The binder covers a patch of loops and neighbouring strands on a TIGR02450 family Trp-rich protein from Betaproteobacteria. This surface offers a phenylalanine, a tryptophan, a histidine and two valines for side chains to settle against, along with several lysines and backbone groups available for hydrogen bonds.

Target sequence: MNPLNPKKLLLTKWTAVTPVAKQKHFLVSRVVQPDLPTDPIELVELEAVFSKATQIMPWRDLQDEGVWKQGWV

Starting binder, a helical miniprotein of 73 residues: GLSEEEEERYQREFMRTKYRKFKRALENGDNSDEIKLEMKEAVIILEDYAKENPEVRRYYEIFKRMYKEILNQ

Co-folded model of the target and the binder:
């Protein structure tokens, strides 16, 4: 798994290896800011590009290459 | 999330917006790497949906033709 920098995830493009509910292509639509500025970033919001459905998930889940590919492929 | 009707409206507007942008780019001779990538991505995003939806299939075929055209410029 390649390391990611959560401060640079906004607007990055992702493909689900095994699409669920016909949702295959995603954009990181938001990096969820922690309550305290010194706390680490834990969560991102992914938006399915062609349906606008959103989900909030740990950004570290994107590091799992069995589930996510970087880019829209 | 969106209702089925709202999702269909969003998808149609997504395709119409891309169509207008790509048509303008071709008319103006804009063959930047950015517009080429955008055309390729539109084709990728629509591919699975085009199998089940005739309106999406029409846009998918149009975008494939536009992408081939811009690569030949």
């Amino acid at each position: 798994m390649n390391p990611l920098n959560p401060k640079k995830l906004l607007l990055t493009k992702w493909t689900a290896v095994t699409p669920v509910a016909k949702q295959k292509h995603f954009l990181v639509s938001r990096v969820v800011q922690p309550d305290l500025p010194t706390d680490p970033i834990e969560l991102v919001e992914l938006e399915a590009v062609f349906s606008k459905a959103t989900q909030i998930m740990p950004w570290r889940d994107l590091q799992d290459e069995g589930v996510w590919k970087q880019g829209w492929v | 999330g969106l209702s089925e009707e709202e999702e269909e409206r969003y998808q149609r507007e997504f395709m119409r917006t891309k169509y207008r942008k790509f048509k303008r780019a071709l008319e103006n001779g804009d063959n930047s790497d950015e517009i080429k990538l955008e055309m390729k991505e539109a084709v990728i995003i629509l591919e699975d949906y085009a199998k089940e939806n005739p309106e999406v299939r029409r846009y998918y075929e149009i975008f494939k033709r536009m992408y081939k055209e811009i690569l030949n410029q």

Every structure and outcome here is computed, and none comes from a measurement.

All three binder helices touch the target's Phe50, a loop residue. The first helix also meets target Val49, Ser51 and Lys52, while the second reaches His25 and Trp72 and forms salt bridges to Lys13, Lys22 and Lys24. Each variant is made from the best design so far and compared with it, and swaps always refer to binder positions.

The first variant combines E7L and I45Q. Glu7, in the first helix, rests against target Ser51, and Ile45, in the second, nestles among target His25, Val49, Phe50 and Trp72. Computed binding goes down sharply. The binder cannot be placed reliably, so its new contacts are unknown, but a polar glutamine probably suits that largely nonpolar cluster poorly.

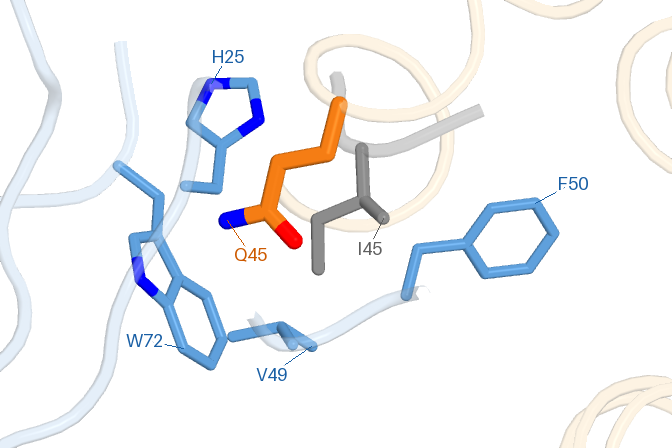
I45Q overlaid on the earlier pose, with the old side chain gray, the new one orange, and target His25, Val49, Phe50 and Trp72 blue. Here and below, any dashes link polar atoms that lie close in one sampled model; the text follows the consensus of the predictions, so the two can differ.

Next come Y10E and V56Y. The first helix's Tyr10 hydrogen bonds to the backbone of target Val49 and touches Phe50, Ser51 and Lys52, while the third helix's Val56 meets target Phe50. The pair sends computed binding down and leaves the binding geometry uncertain. Losing the tyrosine's contacts could be responsible, as could crowding from a ring at position 56.

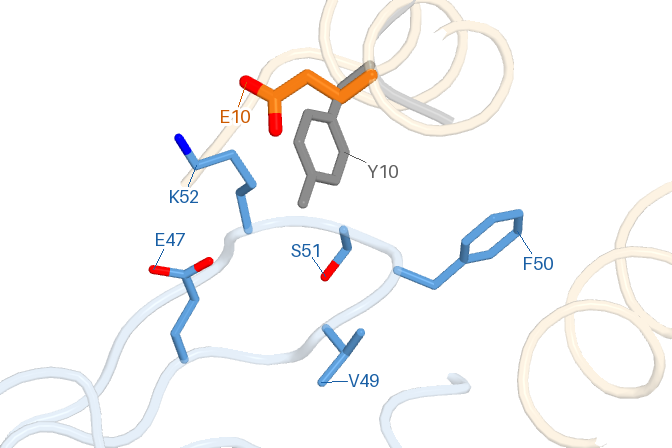
Y10E overlaid on the earlier pose, near target Val49, Phe50, Ser51 and Lys52.

F14M and Y49W change two aromatic residues. Phe14, in the first helix, lies against target Val49 and Phe50. Tyr49, in the second, touches target Phe50 and hydrogen bonds to the backbone of Lys22. Computed binding drops steeply, and no dependable arrangement emerges. Flexible methionine and bulky tryptophan may each fit around Phe50 less well than the rings they replace.

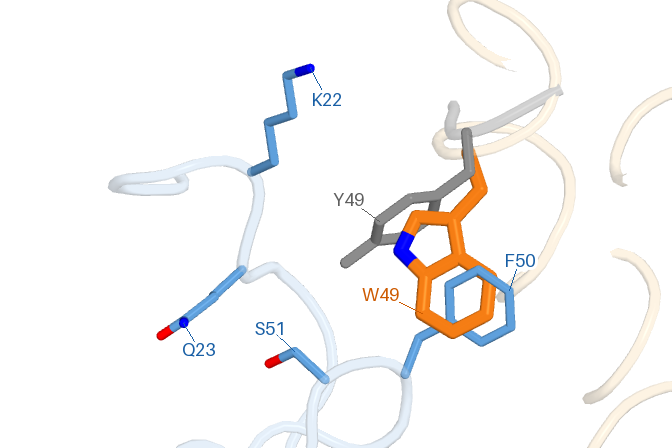
Y49W overlaid on the earlier pose, beside target Lys22, Gln23, Phe50 and Ser51.

Another variant puts two leucines in the second helix, I44L and Y49L. Ile44 contacts target His25, Trp72 and Val73, and Tyr49 spans target Lys22 and Phe50. Computed binding goes far down, with the binder's position unresolved. Leucine cannot make tyrosine's side-chain hydrogen bond, a plausible cost, though the altered branching at position 44 may matter too.

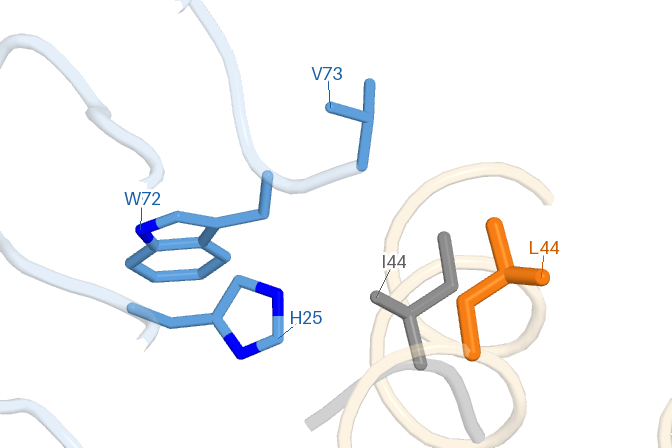
I44L overlaid on the earlier pose, with target His25, Trp72 and Val73.

E7D shortens the glutamate touching target Ser51, and E52V replaces the second-helix glutamate that forms a salt bridge with target Lys22. The result is a large fall in computed binding. There are no trustworthy new contacts to inspect, but valine has no charge to offer the lysine, and aspartate may have too little reach to cover the serine.

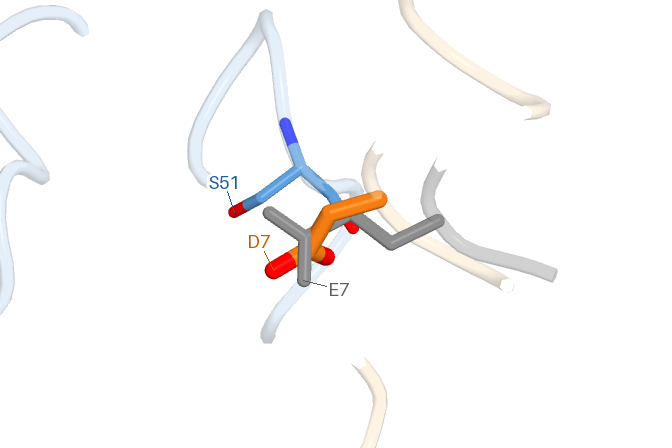
E7D overlaid on the earlier pose, next to target Ser51.

Y49F removes the hydroxyl from the tyrosine that bonds to the backbone of target Lys22, while V56W enlarges a valine. Both original residues touch target Phe50. Down goes computed binding, by a wide margin, and the complex is poorly defined. The missing hydroxyl is a tempting explanation, but crowding by tryptophan is just as possible.

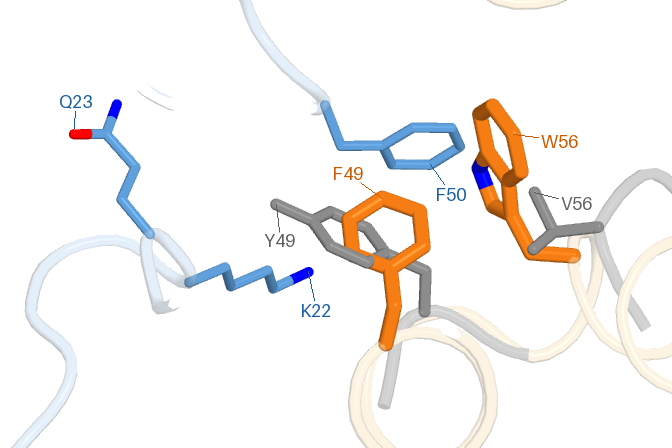
Y49F and V56W overlaid on the earlier pose, with target Lys22, Gln23 and Phe50.

In the second helix, I44Q changes the isoleucine lying against target His25, Trp72 and Val73, and D48Y changes the aspartate paired with target Lys24. Computed binding goes down. The new contacts are uncertain, though the chemistry suggests two costs: a nonpolar contact turns polar, and a salt bridge loses its acid.

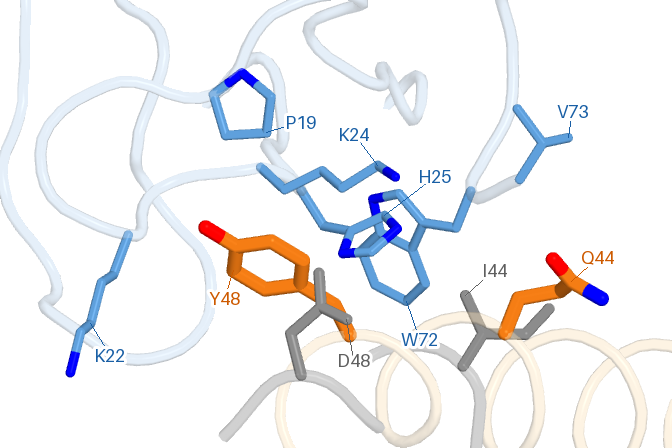
I44Q and D48Y with target Lys22, Lys24, His25, Trp72 and Val73.

E7Q and Q11R both sit in the first helix. Glu7 meets target Ser51, while Gln11 leans on target Phe50 and hydrogen bonds to its backbone. This variant takes computed binding far down, without a clear placement. Both swaps make the binder more positive, which may be unwelcome on a lysine-rich surface, and arginine may also be too large here.

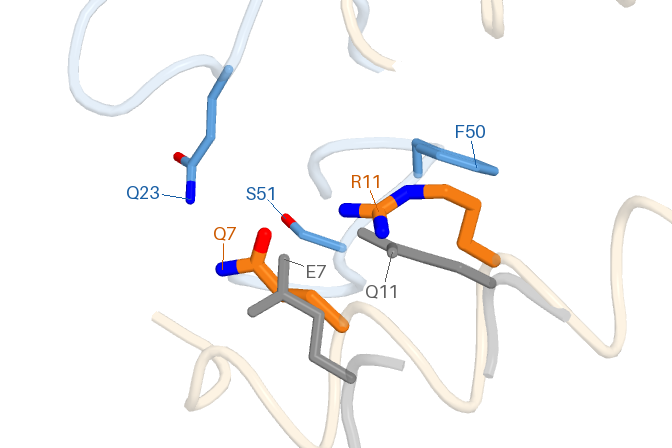
Q11R and E7Q overlaid on the earlier pose, near target Gln23, Phe50 and Ser51.

Y10W and V56F enlarge two neighbours of target Phe50. Tyr10 runs along the target from Val49 to Lys52, whereas Val56 touches only the phenylalanine. Computed binding falls a long way. The modelled complex is too uncertain to show why, although there may be no room for the extra bulk.

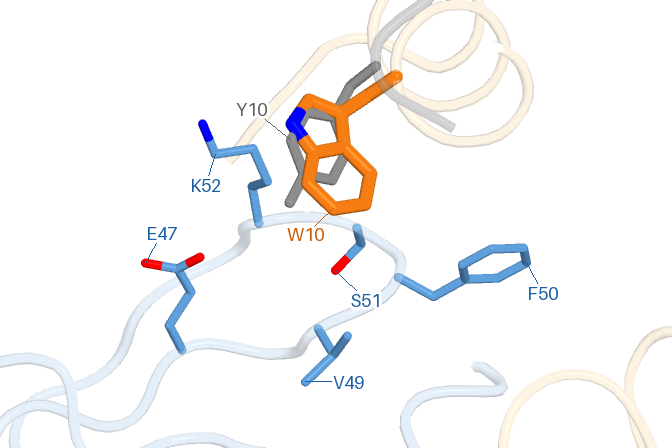
Y10W with target Glu47, Val49, Phe50, Ser51 and Lys52.

Q11G removes the side chain of the glutamine that touches target Phe50 and bonds to its backbone, and E52D shortens the acid paired with target Lys22. Computed binding goes up, and both swaps are carried forward in the new best design so far. Gly11 makes a backbone-to-backbone hydrogen bond with Phe50, while Asp52 only grazes Lys22. Elsewhere, binder Tyr10 loses contact with target Phe50, and binder Ile44 with target Trp72. Glycine usually costs a helix some stability, but here it may let the two backbones approach comfortably. Since the swaps arrive together, neither can take sole credit.

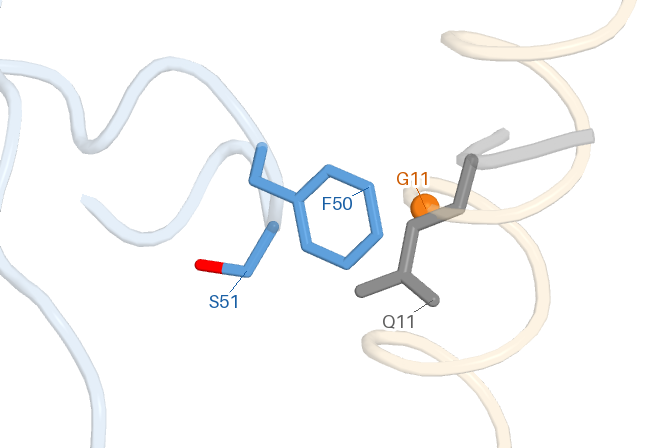
Q11G beside target Phe50 and Ser51.

On this new background come Y10T and I45L. Tyr10 now rests on target Ser51 and Lys52, and Ile45 still sits among target His25, Val49, Phe50 and Trp72. Computed binding drops heavily, and the binder has no reliable position. Leucine is about as nonpolar as isoleucine, so any contribution from position 45 probably reflects shape.

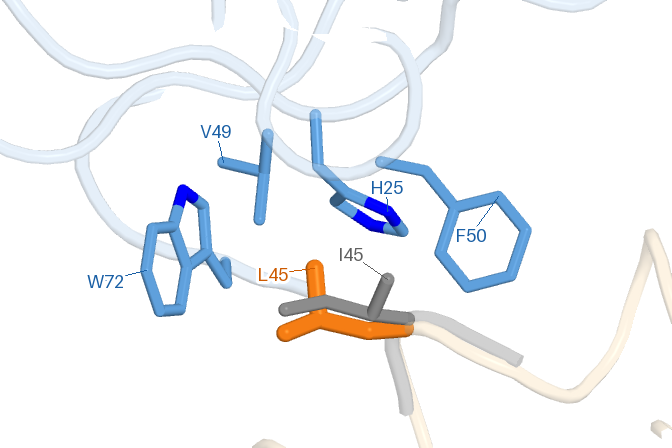
I45L among target His25, Val49, Phe50 and Trp72.

Y10R replaces the tyrosine against target Ser51 and Lys52, while G11Q restores glutamine where glycine bonds to the backbone of target Phe50. Computed binding moves down. The binder shifts, with Arg10 against the like-charged Lys52 and Gln11 touching Phe50 without the hydrogen bond. Binder Phe14 loses target Val49, and binder Met15 and Leu46 lose Phe50. Charge repulsion, the returning side chain or both may push the binder out of place.

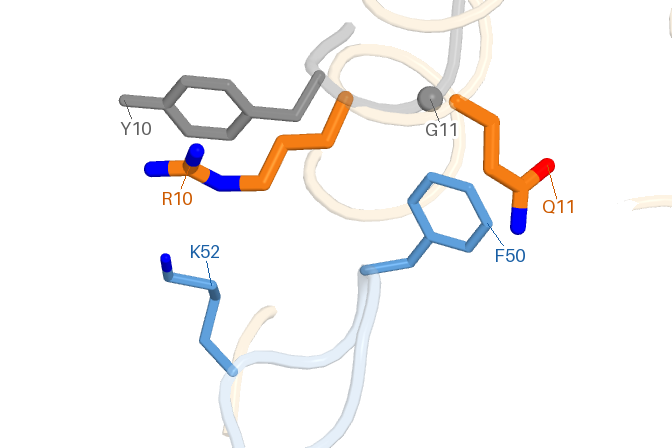
Y10R and G11Q near target Phe50 and Lys52, with the old binder overlaid on the new pose.

E7M is paired with Y49D. Glu7 touches target Ser51, and Tyr49 lies against target Lys22 and Phe50 while bonding to the lysine's backbone. A steep drop in computed binding follows, with no credible geometry. An acid near a lysine might look attractive, but aspartate is probably too short and polar to take over the ring's role.

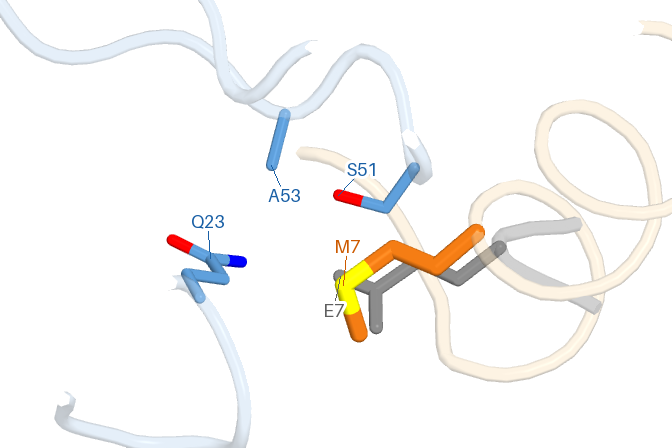
E7M overlaid on the earlier pose, with target Gln23, Ser51 and Ala53.

L2Q alters a leucine in the binder's opening loop that contacts target Lys52, and G11W alters the glycine bonded to target Phe50. Computed binding goes down markedly. Although the resulting contacts cannot be trusted, tryptophan would plausibly obstruct the close approach of the backbones, and the loss of leucine may add to the cost.

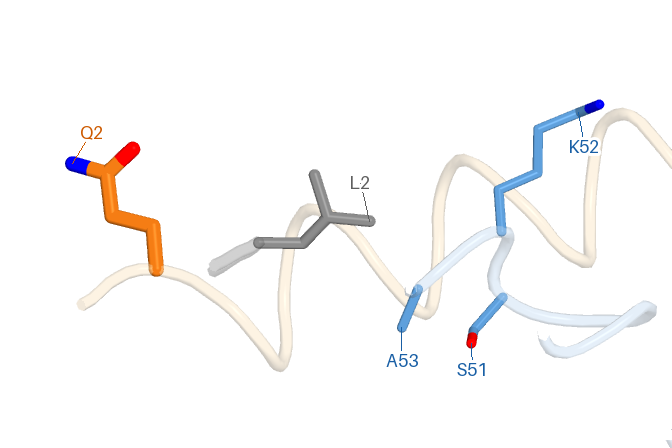
L2Q overlaid on the earlier pose, beside target Ser51, Lys52 and Ala53.

F14L and I45R change two residues that share target Val49 and Phe50, with Ile45 also reaching His25 and Trp72. Together they pull computed binding far down and leave the interface undefined. Burying arginine's charge in this cluster is likely to be expensive, and leucine offers less surface than phenylalanine.

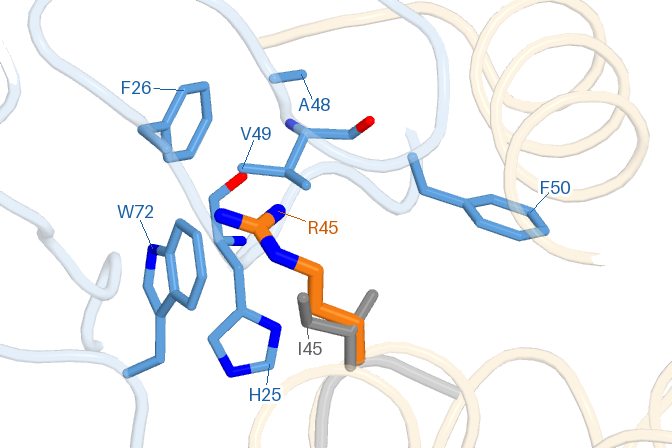
I45R overlaid on the earlier pose, among target His25, Val49, Phe50 and Trp72.

Y49R replaces the tyrosine spanning target Lys22 and Phe50, and V56L lengthens a valine that now only brushes Phe50. Computed binding falls sharply, with no settled placement. Arginine would bring positive charge close to Lys22 while giving up the aromatic ring, and either change could hurt.

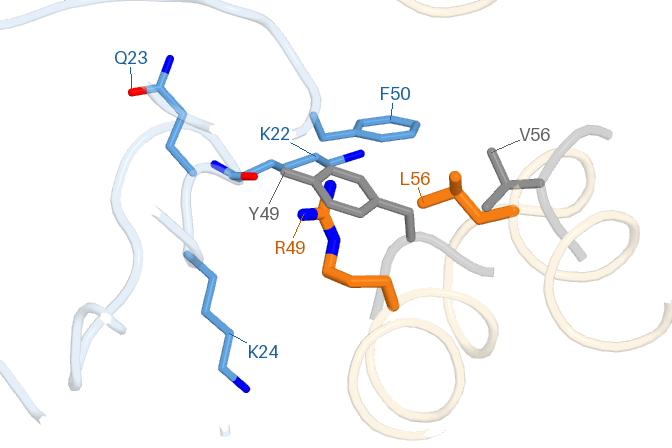
Y49R and V56L overlaid on the earlier pose, with target Lys22, Gln23, Lys24 and Phe50.

E7A and I45V trim two side chains: the glutamate on target Ser51 and the isoleucine among target His25, Val49, Phe50 and Trp72. Computed binding goes down a great deal. The new contacts are unclear. Valine is just one carbon smaller, yet it could leave a gap in a snug site, and alanine may fall short of the serine.

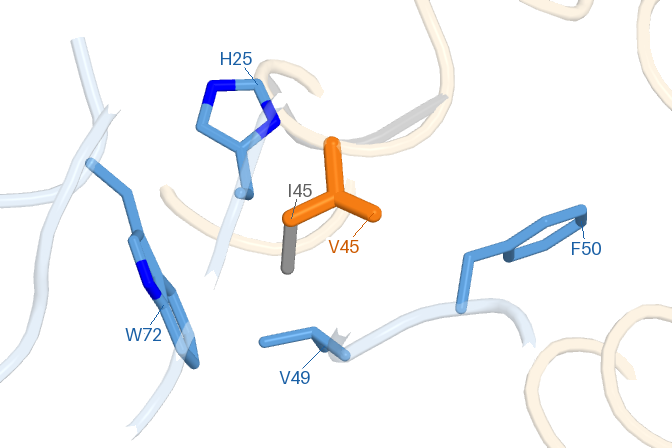
I45V with target His25, Val49, Phe50 and Trp72.

E7M is tried with Y10N. Both old residues, Glu7 and Tyr10, lie against target Ser51, and the tyrosine also touches Lys52. Computed binding goes up sharply, and both swaps are kept. Met7 maintains the contact with Ser51, while Asn10 touches Ser51 and Lys52 and adds a hydrogen bond to the serine's backbone. A short, neutral amide seems well suited to this edge of the site, and methionine may provide a more nonpolar cover for it. E7M also appears in the earlier steep drop with Y49D, a reminder that a paired result cannot establish what one swap does alone.

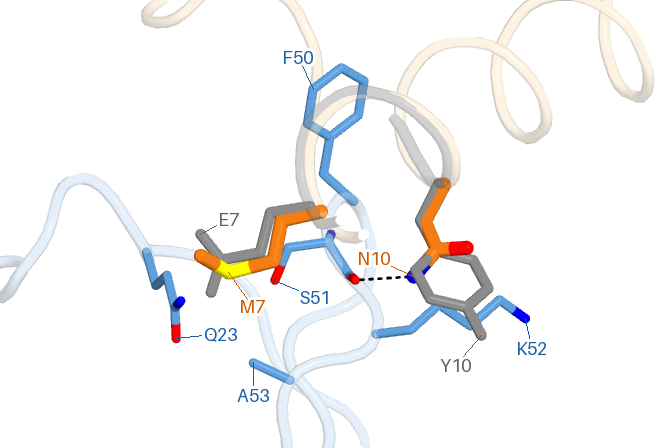
Y10N and E7M with target Gln23, Phe50, Ser51, Lys52 and Ala53.

This design is the best overall. It carries E7M, Y10N, Q11G and E52D, its interface is predicted with confidence, and its computed binding is far above that of the start.

Final sequence: GLSEEEMERNGREFMRTKYRKFKRALENGDNSDEIKLEMKEAVIILEDYAKDNPEVRRYYEIFKRMYKEILNQ

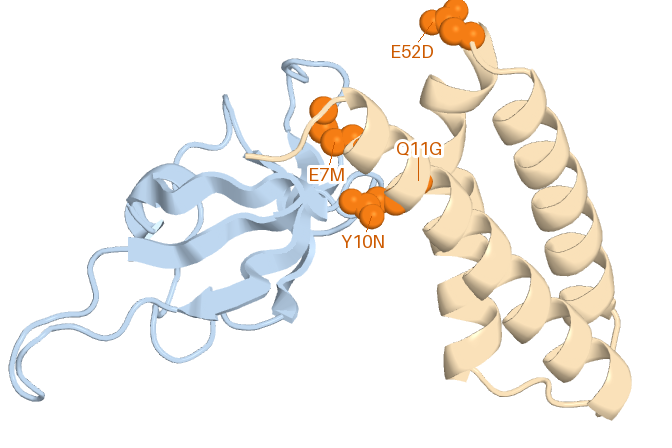
The whole final complex, with the target pale blue, the binder pale orange and side chains that differ from the start as orange spheres.

The predictions favor a binder that surrounds target Phe50 with closely fitted nonpolar and aromatic side chains, here Phe14, Met15, Ile45, Leu46 and Tyr49. Isoleucine at position 45 also reaches target His25, Val49 and Trp72, and tyrosine at position 49 adds a hydrogen bond to the backbone of target Lys22. Every variant that changes binder position 14, 45 or 49 takes computed binding far down, even when the swap is conservative, although each carries a second swap.

Along the target stretch from Phe50 to Lys52, the favored combination is glycine at binder position 11 and asparagine at 10, both bonding to the target backbone, with methionine at 7 against Ser51. On the second helix, Ile44 covers target His25 and Val73, and the acids Glu41, Asp48 and Asp52 pair with target Lys13, Lys24 and Lys22 respectively in the final model. Met15, Glu41 and Leu46 are never varied, so their roles rest on modelled contacts alone.

With the same caution about paired swaps, the predictions argue against new positive charge near the target's lysines, polar side chains at binder positions 44 and 45, extra bulk at 11 and 56, and any reshaping of Phe14, Ile45 or Tyr49 around the target's phenylalanine.